The starting design was a 90-residue minibinder directed at a peptidase S24-like protein from Carnobacteriaceae, whose sequence here may represent a single domain. All structures were predicted, and every binding outcome was computed from those models rather than measured.

Target sequence: MHLIINTPKLNIDDLILLEVTTTDDNPYFSNGSLIAVDTNIKPDFWSTLQDGDFITIESNGLTSEKEMTVRVTKSNDTFILKSTSSYFDFKKELTLDELDSIKVIGKVVFNFNSFDNDVALGKLK

Starting binder sequence: EKENNYEISMPGGTIELSERREGNTIIFDLTIYDDDGEDSIEVRLEILEDDDGDFEVDEIKYEDDVDDEEVKEFIELMAELIVKILKARQ

Computed backbone of the complex, before any changes:
Amino acid sequence: MHLIINTPKLNIDDLILLEVTTTDDNPYFSNGSLIAVDTNIKPDFWSTLQDGDFITIESNGLTSEKEMTVRVTKSNDTFILKSTSSYFDFKKELTLDELDSIKVIGKVVFNFNSFDNDVALGKLK
Amino acid sequence: EKENNYEISMPGGTIELSERREGNTIIFDLTIYDDDGEDSIEVRLEILEDDDGDFEVDEIKYEDDVDDEEVKEFIELMAELIVKILKARQ
């Protein structure tokens, strides 16, 4: 069998780590999951996103946290950003002209989910 | 010997990861699947914790012959990211 691995082009210096705090019923993240966010935002950032990608944006006071991670749905002319958490209801539909209204921190490139319990890989002291 | 297991999700793939400690060495075993999920490579990362509590990559052991430089660069990135995670856990 020929082995083909999809290896994204990333620079470690551009990656930041964020801990996800959520309830047990989040469909995308375990509570205490660690995500790696690529902060290298290039001019074509939005056009490179695919449906179901996750991005981290400034919350702008929508939550008590400085950042929030949202799921992207993409059409030809619009982007729909939705919250991932079941206890926070956020949805924003953006046209191409409105993309500058969003302060993007980066794209989620790794999600470290724990299978075993009480200790996530990224659980902080 | 306690072992913790994780799944790493990324666009286009998943990695299975196990973590255990042997003395001053933290061992991470990675199973990296190809894009159709039929084949995988297995890699062992050995991370050394020194007396000051700092972490560094001690060794990367490939259980299969890996001659793809992009794959090796990716595995080295993962090793550096895991060290970054370990430093943040303190």
């Amino acid at each position: 069998m020929h082995l083909i691995i999809n290896t994204p082009k990333l620079n470690i210096d551009d990656l930041i780590l964020l801990e996800v705090t959520t309830t047990d019923d989040n469909p995308y993240f375990s509570n205490g999951s660690l995500i790696a966010v690529d902060t290298n935002i290039k001019p074509d950032f939005w056009s490179t996103l695919q449906d179901g990608d996750f991005i981290t944006i400034e919350s702008n006071g929508l939550t008590s946290e400085k950042e929030m991670t949202v799921r992207v749905t993409k059409s030809n002319d619009t982007f729909i950003l939705k919250s991932t958490s079941s206890y926070f209801d956020f949805k924003k539909e953006l046209t191409l002209d409105e993309l500058d209204s969003i302060k993007v921190i980066g794209k989620v490139v790794f999600n470290f989910n724990s299978f075993d319990n009480d200790v996530a890989l990224g659980k902080l002291k | 010997e306690k072992e913790n297991n994780y799944e790493i999700s990324m666009p286009g793939g998943t990695i299975e990861l196990s973590e255990r400690r042997e003395g001053n060495t933290i061992i991470f075993d990675l199973t990296i699947y190809d894009d159709d999920g039929e084949d995988s490579i297995e890699v062992r990362l050995e991370i050394l914790e020194d007396d000051d509590g700092d972490f560094e990559v001690d060794e990367i052991k490939y259980e299969d012959d890996v001659d793809d430089e992009e794959v090796k660069e990716f595995i080295e990135l993962m090793a550096e990211l895991i060290v970054k995670i370990l430093k943040a856990r303190q």

The binder's first strand lay along the target's V109 to F115 segment, with backbone hydrogen bonds from binder N5, E7 and S9 to target F115, N113 and N111, respectively. Its helix covered a neighbouring hydrophobic surface that included target I12, L15, L17, L34, F110 and F112. Binder I32, D34, I41 and V71 met L3 or I5 in the target's N-terminal loop. This was the initial working design, and each variant was built on and compared with the working design of the time. All mutations below are in the binder.

E19->L + L81->Q versus the working design gave a large predicted advantage to the working design. The variant could not be placed reliably on the target. Binder E19, in the second strand, had only grazed target L121, whereas L81, in the helix, had rested against target I12, L15, F110 and F112. A polar amide would probably suit that hydrophobic patch poorly, although the mutations were not separated.

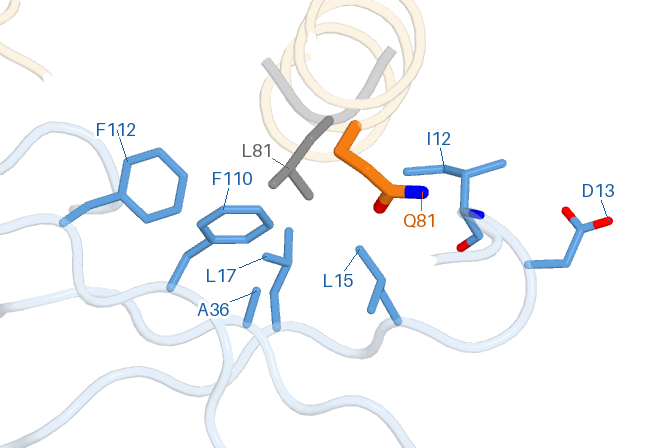
L81->Q near target I12, L15, F110 and F112, with the variant laid onto the earlier pose (old side chain gray, new one orange, target residues blue). Here and below, any dashes link polar atoms that lie close in one sampled model; the text follows the consensus of the predictions, so the two can differ.

Within the binder, E7->H + I41->Y + M78->Y greatly decreased predicted affinity. No dependable model of the complex emerged. Binder E7 had lain against target F115, I41 in the fourth strand against target L3 and I5, and M78 in the helix against target F110. The tyrosines may have been too bulky or polar for sites that had held aliphatic chains.

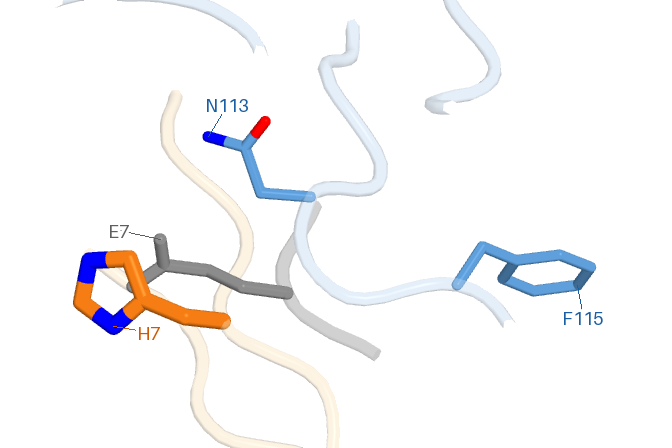
E7->H with target N113 and F115.

With I32->V + E70->D + R89->K, predicted binding stayed about level, and the working design was kept. In the third strand, valine preserved the contact with target I5. Binder D70 formed a salt bridge with target K9, where glutamate had merely brushed target T7. Near the helix end, K89 lay against target L34, giving up the arginine's contact with target G122 and hydrogen bond to the target L121 backbone. These gains and losses may have cancelled.

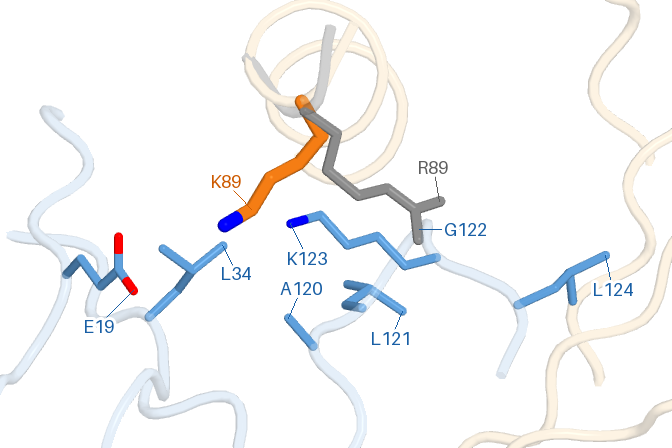
R89->K with target L34, L121 and G122.

E7->Q + I41->L + A88->F did essentially nothing to predicted binding and was not adopted. Binder Q7 kept the glutamate's contacts, while L41 held target L3 but lost I5. Late in the helix, where alanine had scarcely reached target L124, F88 covered target L17, E19 and L34. That added burial may have been offset by the loss at position 41 and of the hydrogen bond from binder K84 to the target L15 backbone.

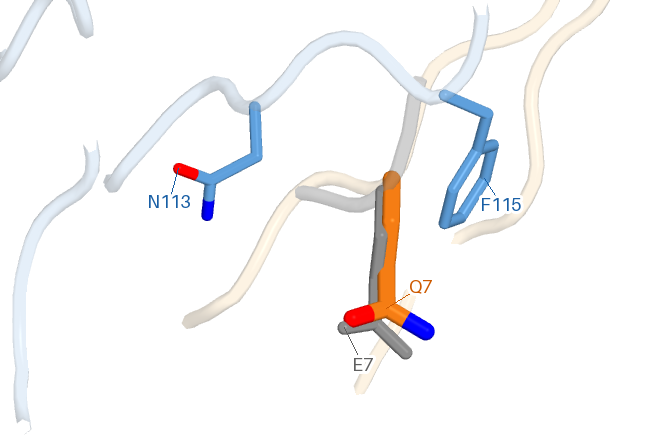
E7->Q with target N113 and F115.

The Y6->H + E7->Q variant was predicted to bind less strongly than the working design. Binder Y6 had lain across target S114, A120 and L121, whereas the smaller histidine met only target F115. Binder Q7 kept its backbone bond but lost target F115, and the hydrogen bonds from binder D35 to target I4 and binder K84 to target L15 disappeared. The cost may have come from this scattered loosening.

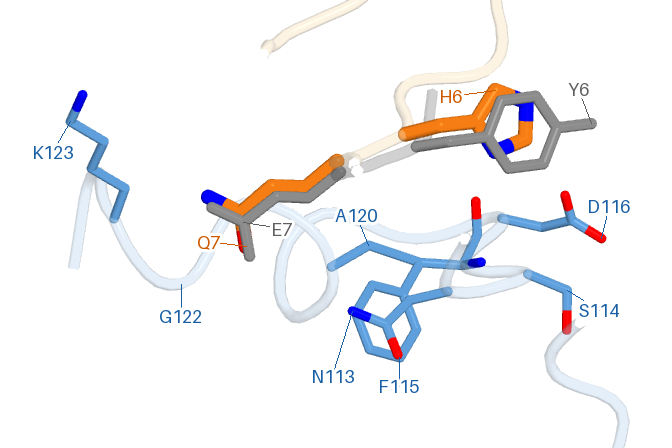
Y6->H + E7->Q with target N113, S114, F115 and A120.

Comparing E19->M + Y33->F + L81->N with the working design, the prediction strongly favored the working design. The variant's position on the target was uncertain. Binder E19 and Y33 had made only marginal contact, with target L121 and I5 respectively, so the likelier cause was a short polar residue replacing leucine against target F110 and F112.

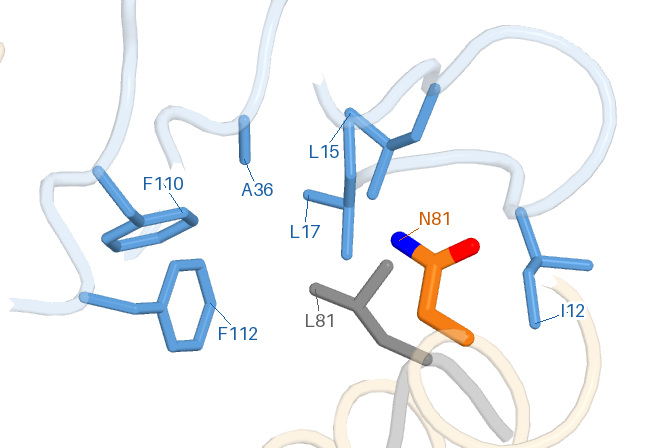
L81->N with target I12, L15, F110 and F112.

The I8->L + E19->F + L81->N change sharply lowered expected affinity. Again no reliable complex was obtained. Binder I8 and L81 had both leaned on target F110 and F112, so that patch was altered from the strand and the helix at once. Every polar substitution at 81 had come with a hydrophobic one at 19, however, and their effects could not be told apart.

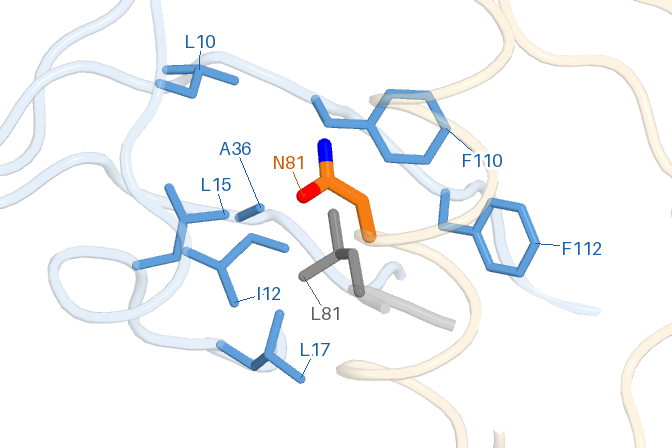
L81->N with target L10, I12, L15, F110 and F112.

With L77->G + A88->L + R89->E, modelled binding went down. Binder L77 had covered target L10 and I12, but glycine hardly reached L10, and binder E80 also lost target I12. Binder L88 gained target L17, and E89 traded the arginine's contacts for a salt bridge with target K123. These gains apparently did not repay removing a hydrophobic side chain, and glycine also tends to destabilize helices.

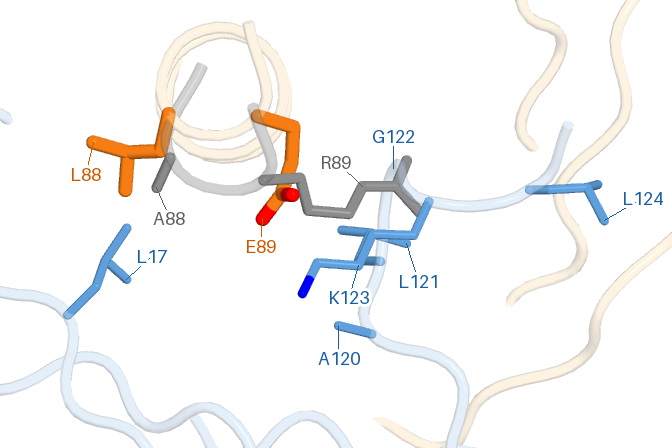
R89->E + A88->L with target L17, L121, G122 and K123.

E7->W + V71->Q had no clear effect on predicted binding, and the working design stood. Tryptophan kept the backbone bond and spread over target N113, S114 and F115. In the helix, Q71 exchanged valine's contact with target I5 for a hydrogen bond to the target L3 backbone, while binder D35 lost its bond to target I4. A broader contact at position 7 thus brought no net gain in this combination.

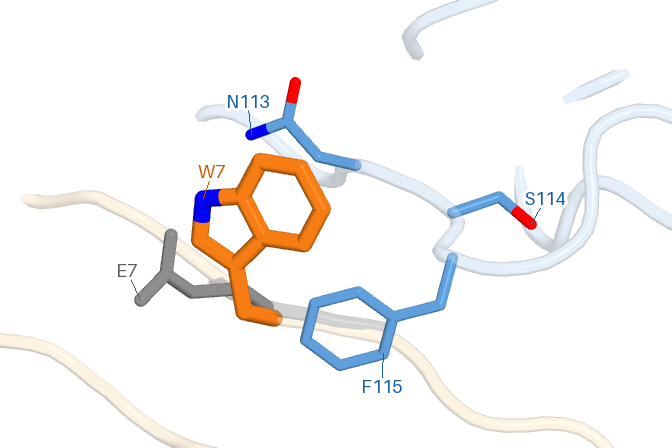
E7->W with target N113, S114 and F115.

The I8->Y + E80->K variant was expected to bind far less strongly than the working design. Binder K80 still met target I12, as the glutamate had. Tyrosine at 8, however, kept target F110 but lost F112, and nearby binder M10 lost target F110. The larger ring probably fitted poorly where the compact, branched isoleucine had touched both phenylalanines.

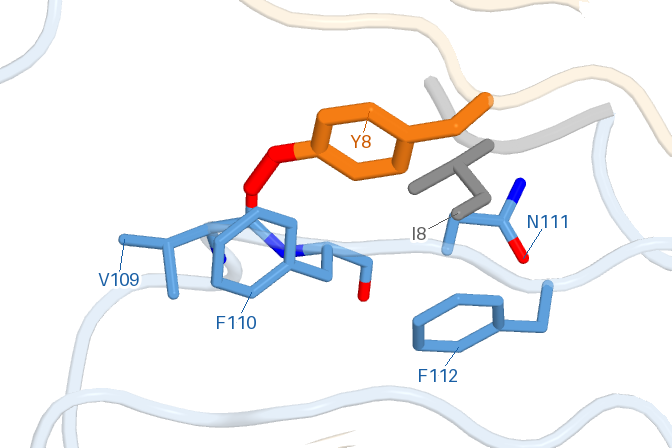
I8->Y with target F110 and F112.

Between I8->Q + D39->L + V71->I and the working design, the computed advantage lay heavily with the latter. The models gave no trustworthy binding position. Binder D39, in a loop, had only skimmed target L3, and the change at 71, beside target I5, was conservative. Glutamine facing target F110 and F112 was the most plausible cause, although position 8 was never changed alone.

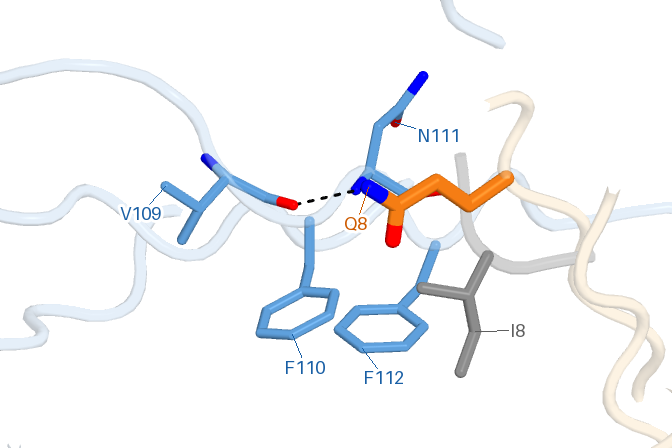
I8->Q with target V109, F110, N111 and F112.

Introducing Y6->S + L77->R + A88->V decreased predicted affinity substantially. Serine retained target S114 but lost A120 and L121. Binder R77 kept target I12 but lost L10, and binder L81 slipped off target I12. Binder V88 made only faint contact with target L17 and V119. Hydrophobic coverage thinned on both strand and helix, which probably explained the decline.

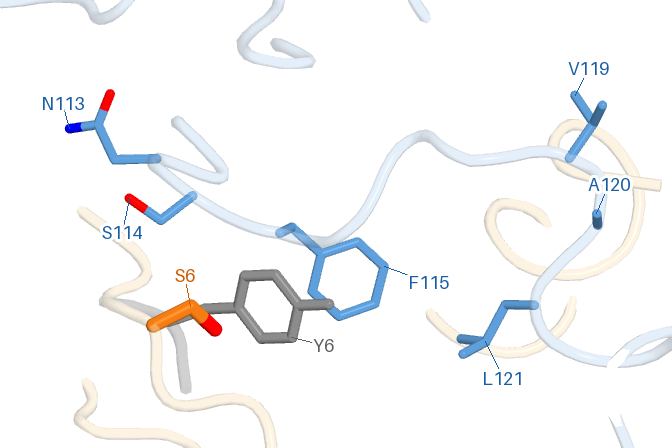
Y6->S with target S114, A120 and L121.

For N5->D + L77->Y, predicted binding fell. Binder D5 kept its backbone bond to target F115 but lost contact with target D116, possibly through charge repulsion. Binder Y77 added target P8 and F110 to the leucine's partners, yet binder I32, D34 and D35 lost their hold on target I5, L3 and I4. Extra local contact may therefore have come at the expense of the target's N-terminal loop.

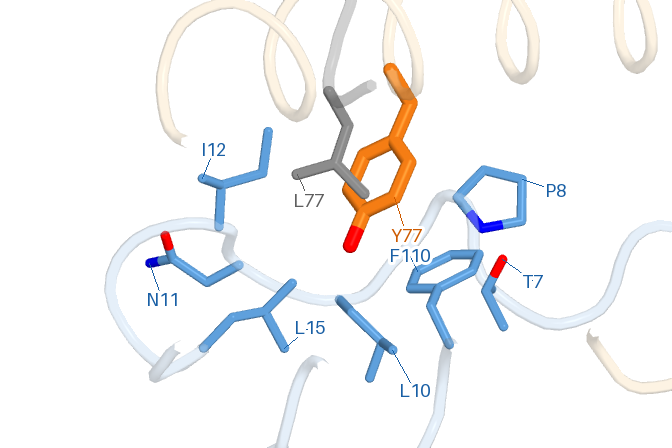
L77->Y with target P8, L10, I12 and F110.

E73->D + A88->F enhanced predicted binding and became the working design. Neither acid at helix position 73 had a lasting target contact. Binder F88 covered target L17 and L34, which alanine had not reached, although binder K84 lost its bond to target L15. Burial of the ring was the likely benefit, but the mutation was not isolated and had given only a tie alongside E7->Q + I41->L.

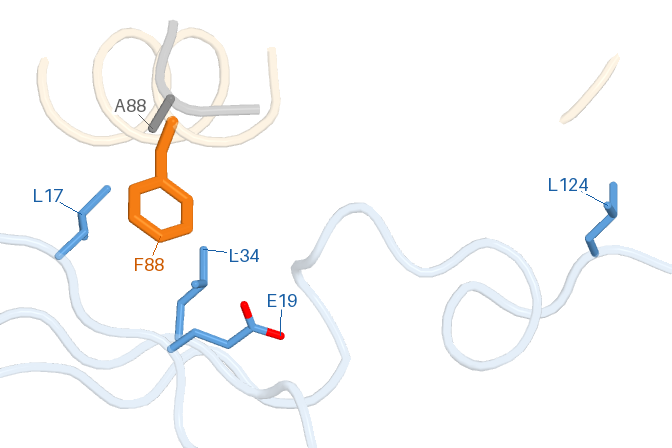
A88->F with target L17, E19, L34 and L124.

The N4->R + Y6->H + S9->T variant was predicted to bind more strongly than this working design and replaced it. Binder R4 formed a salt bridge with target D116, where asparagine had had no stable partner. Tyrosine at 6 had by then touched only target S114, whereas histidine hydrogen-bonded to it and also met target F112. Binder T9 kept the backbone bond to target N111. Binder K84 regained its bond to target L15, while L81 lost target I12 and F112. The new polar pairings plausibly helped, but histidine had earlier appeared in a less favorable variant, so any benefit seemed to depend on context.

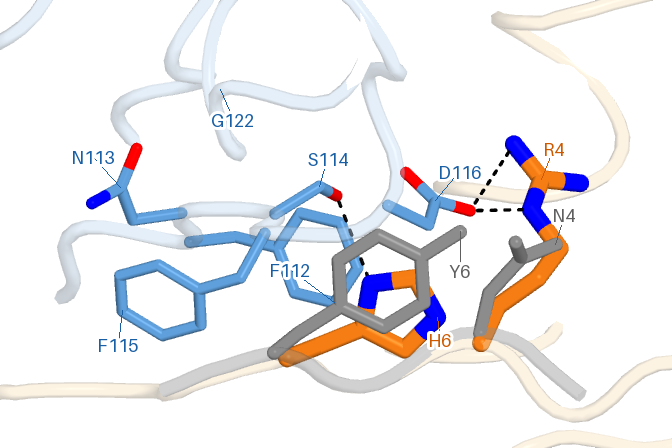
Y6->H + N4->R with target F112, S114 and D116.

N5->Y + E16->N versus the working design was a predicted tie, and neither mutation was retained. Position 5 kept its bond to target F115, which runs through the backbone and needs no particular side chain. Position 16, in the second strand, had no persistent target contact before or after.

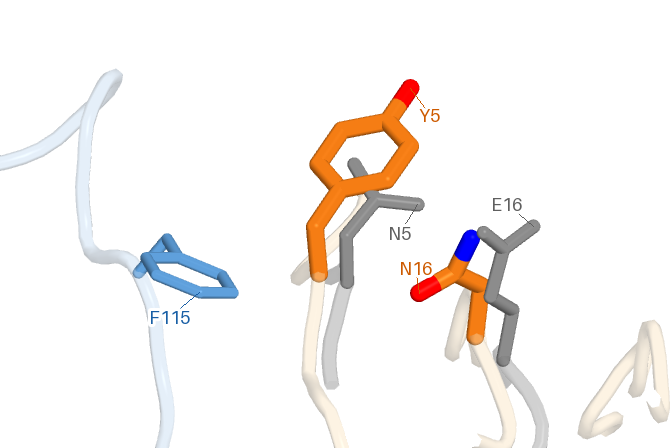
N5->Y + E16->N with target F115.

In the binder, E7->Y + I41->V + F88->D markedly reduced expected affinity. Binder V41 still met target L3, and Y7 kept its backbone bond but lay against target N113 instead of F115. Binder D88 only grazed target L17, abandoning the surface that phenylalanine had covered, and brought a negative charge near target E19. The binder shifted, losing the bonds from its N5 to target F115 and its H6 to target S114. Removing the ring probably contributed, though not in isolation.

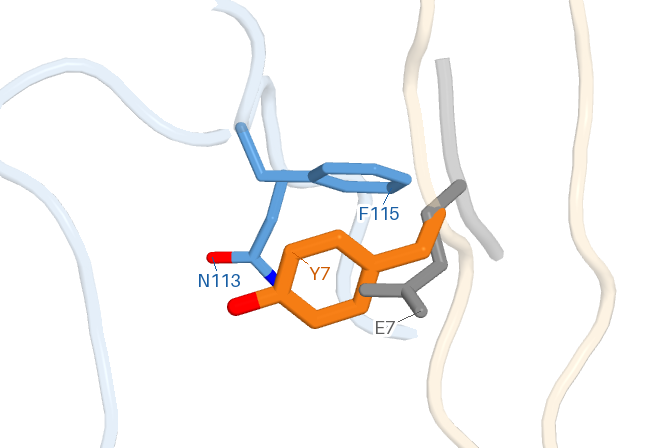
E7->Y with target N113 and F115.

The best design overall carried N4->R + Y6->H + S9->T + E73->D + A88->F. Its interface was modelled with confidence, and it was predicted to bind far better than the starting design.

Final binder sequence: EKERNHEITMPGGTIELSERREGNTIIFDLTIYDDDGEDSIEVRLEILEDDDGDFEVDEIKYEDDVDDEEVKDFIELMAELIVKILKFRQ

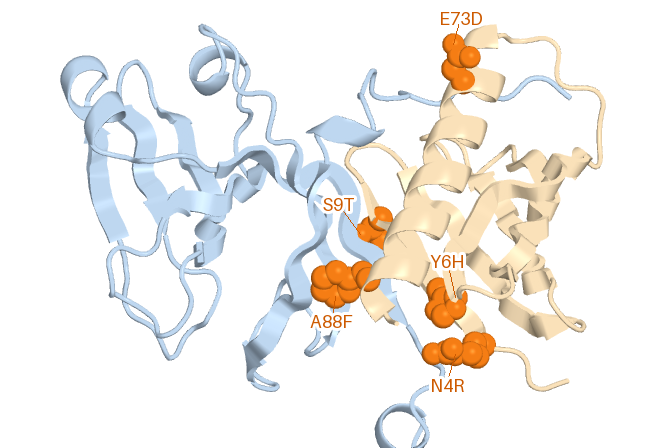
The final complex, with the target pale blue, the binder pale orange and side chains that differ from the start shown as orange spheres.

The predictions favored a binder that paired its first strand with target N111, N113 and F115 through the backbone at positions 9, 7 and 5, where side chains had some latitude. Beside that pairing, they favored isoleucine at binder position 8 against target F110 and F112, and a hydrophobic helix face of F74, L77, M78, L81 and I85, extended by phenylalanine at 88 over target L17 and L34. At the strand's edge, the preferred combination had arginine at 4 facing target D116 and histidine at 6 bonding to target S114.

The predictions argued against replacing binder I8 or L77, even with larger aromatic residues, and against serine at 6, tyrosines at 41 and 78, an acid at 88, or polar residues at 81 together with hydrophobic ones at 19. Because every variant combined mutations, these preferences remained inferences about individual positions.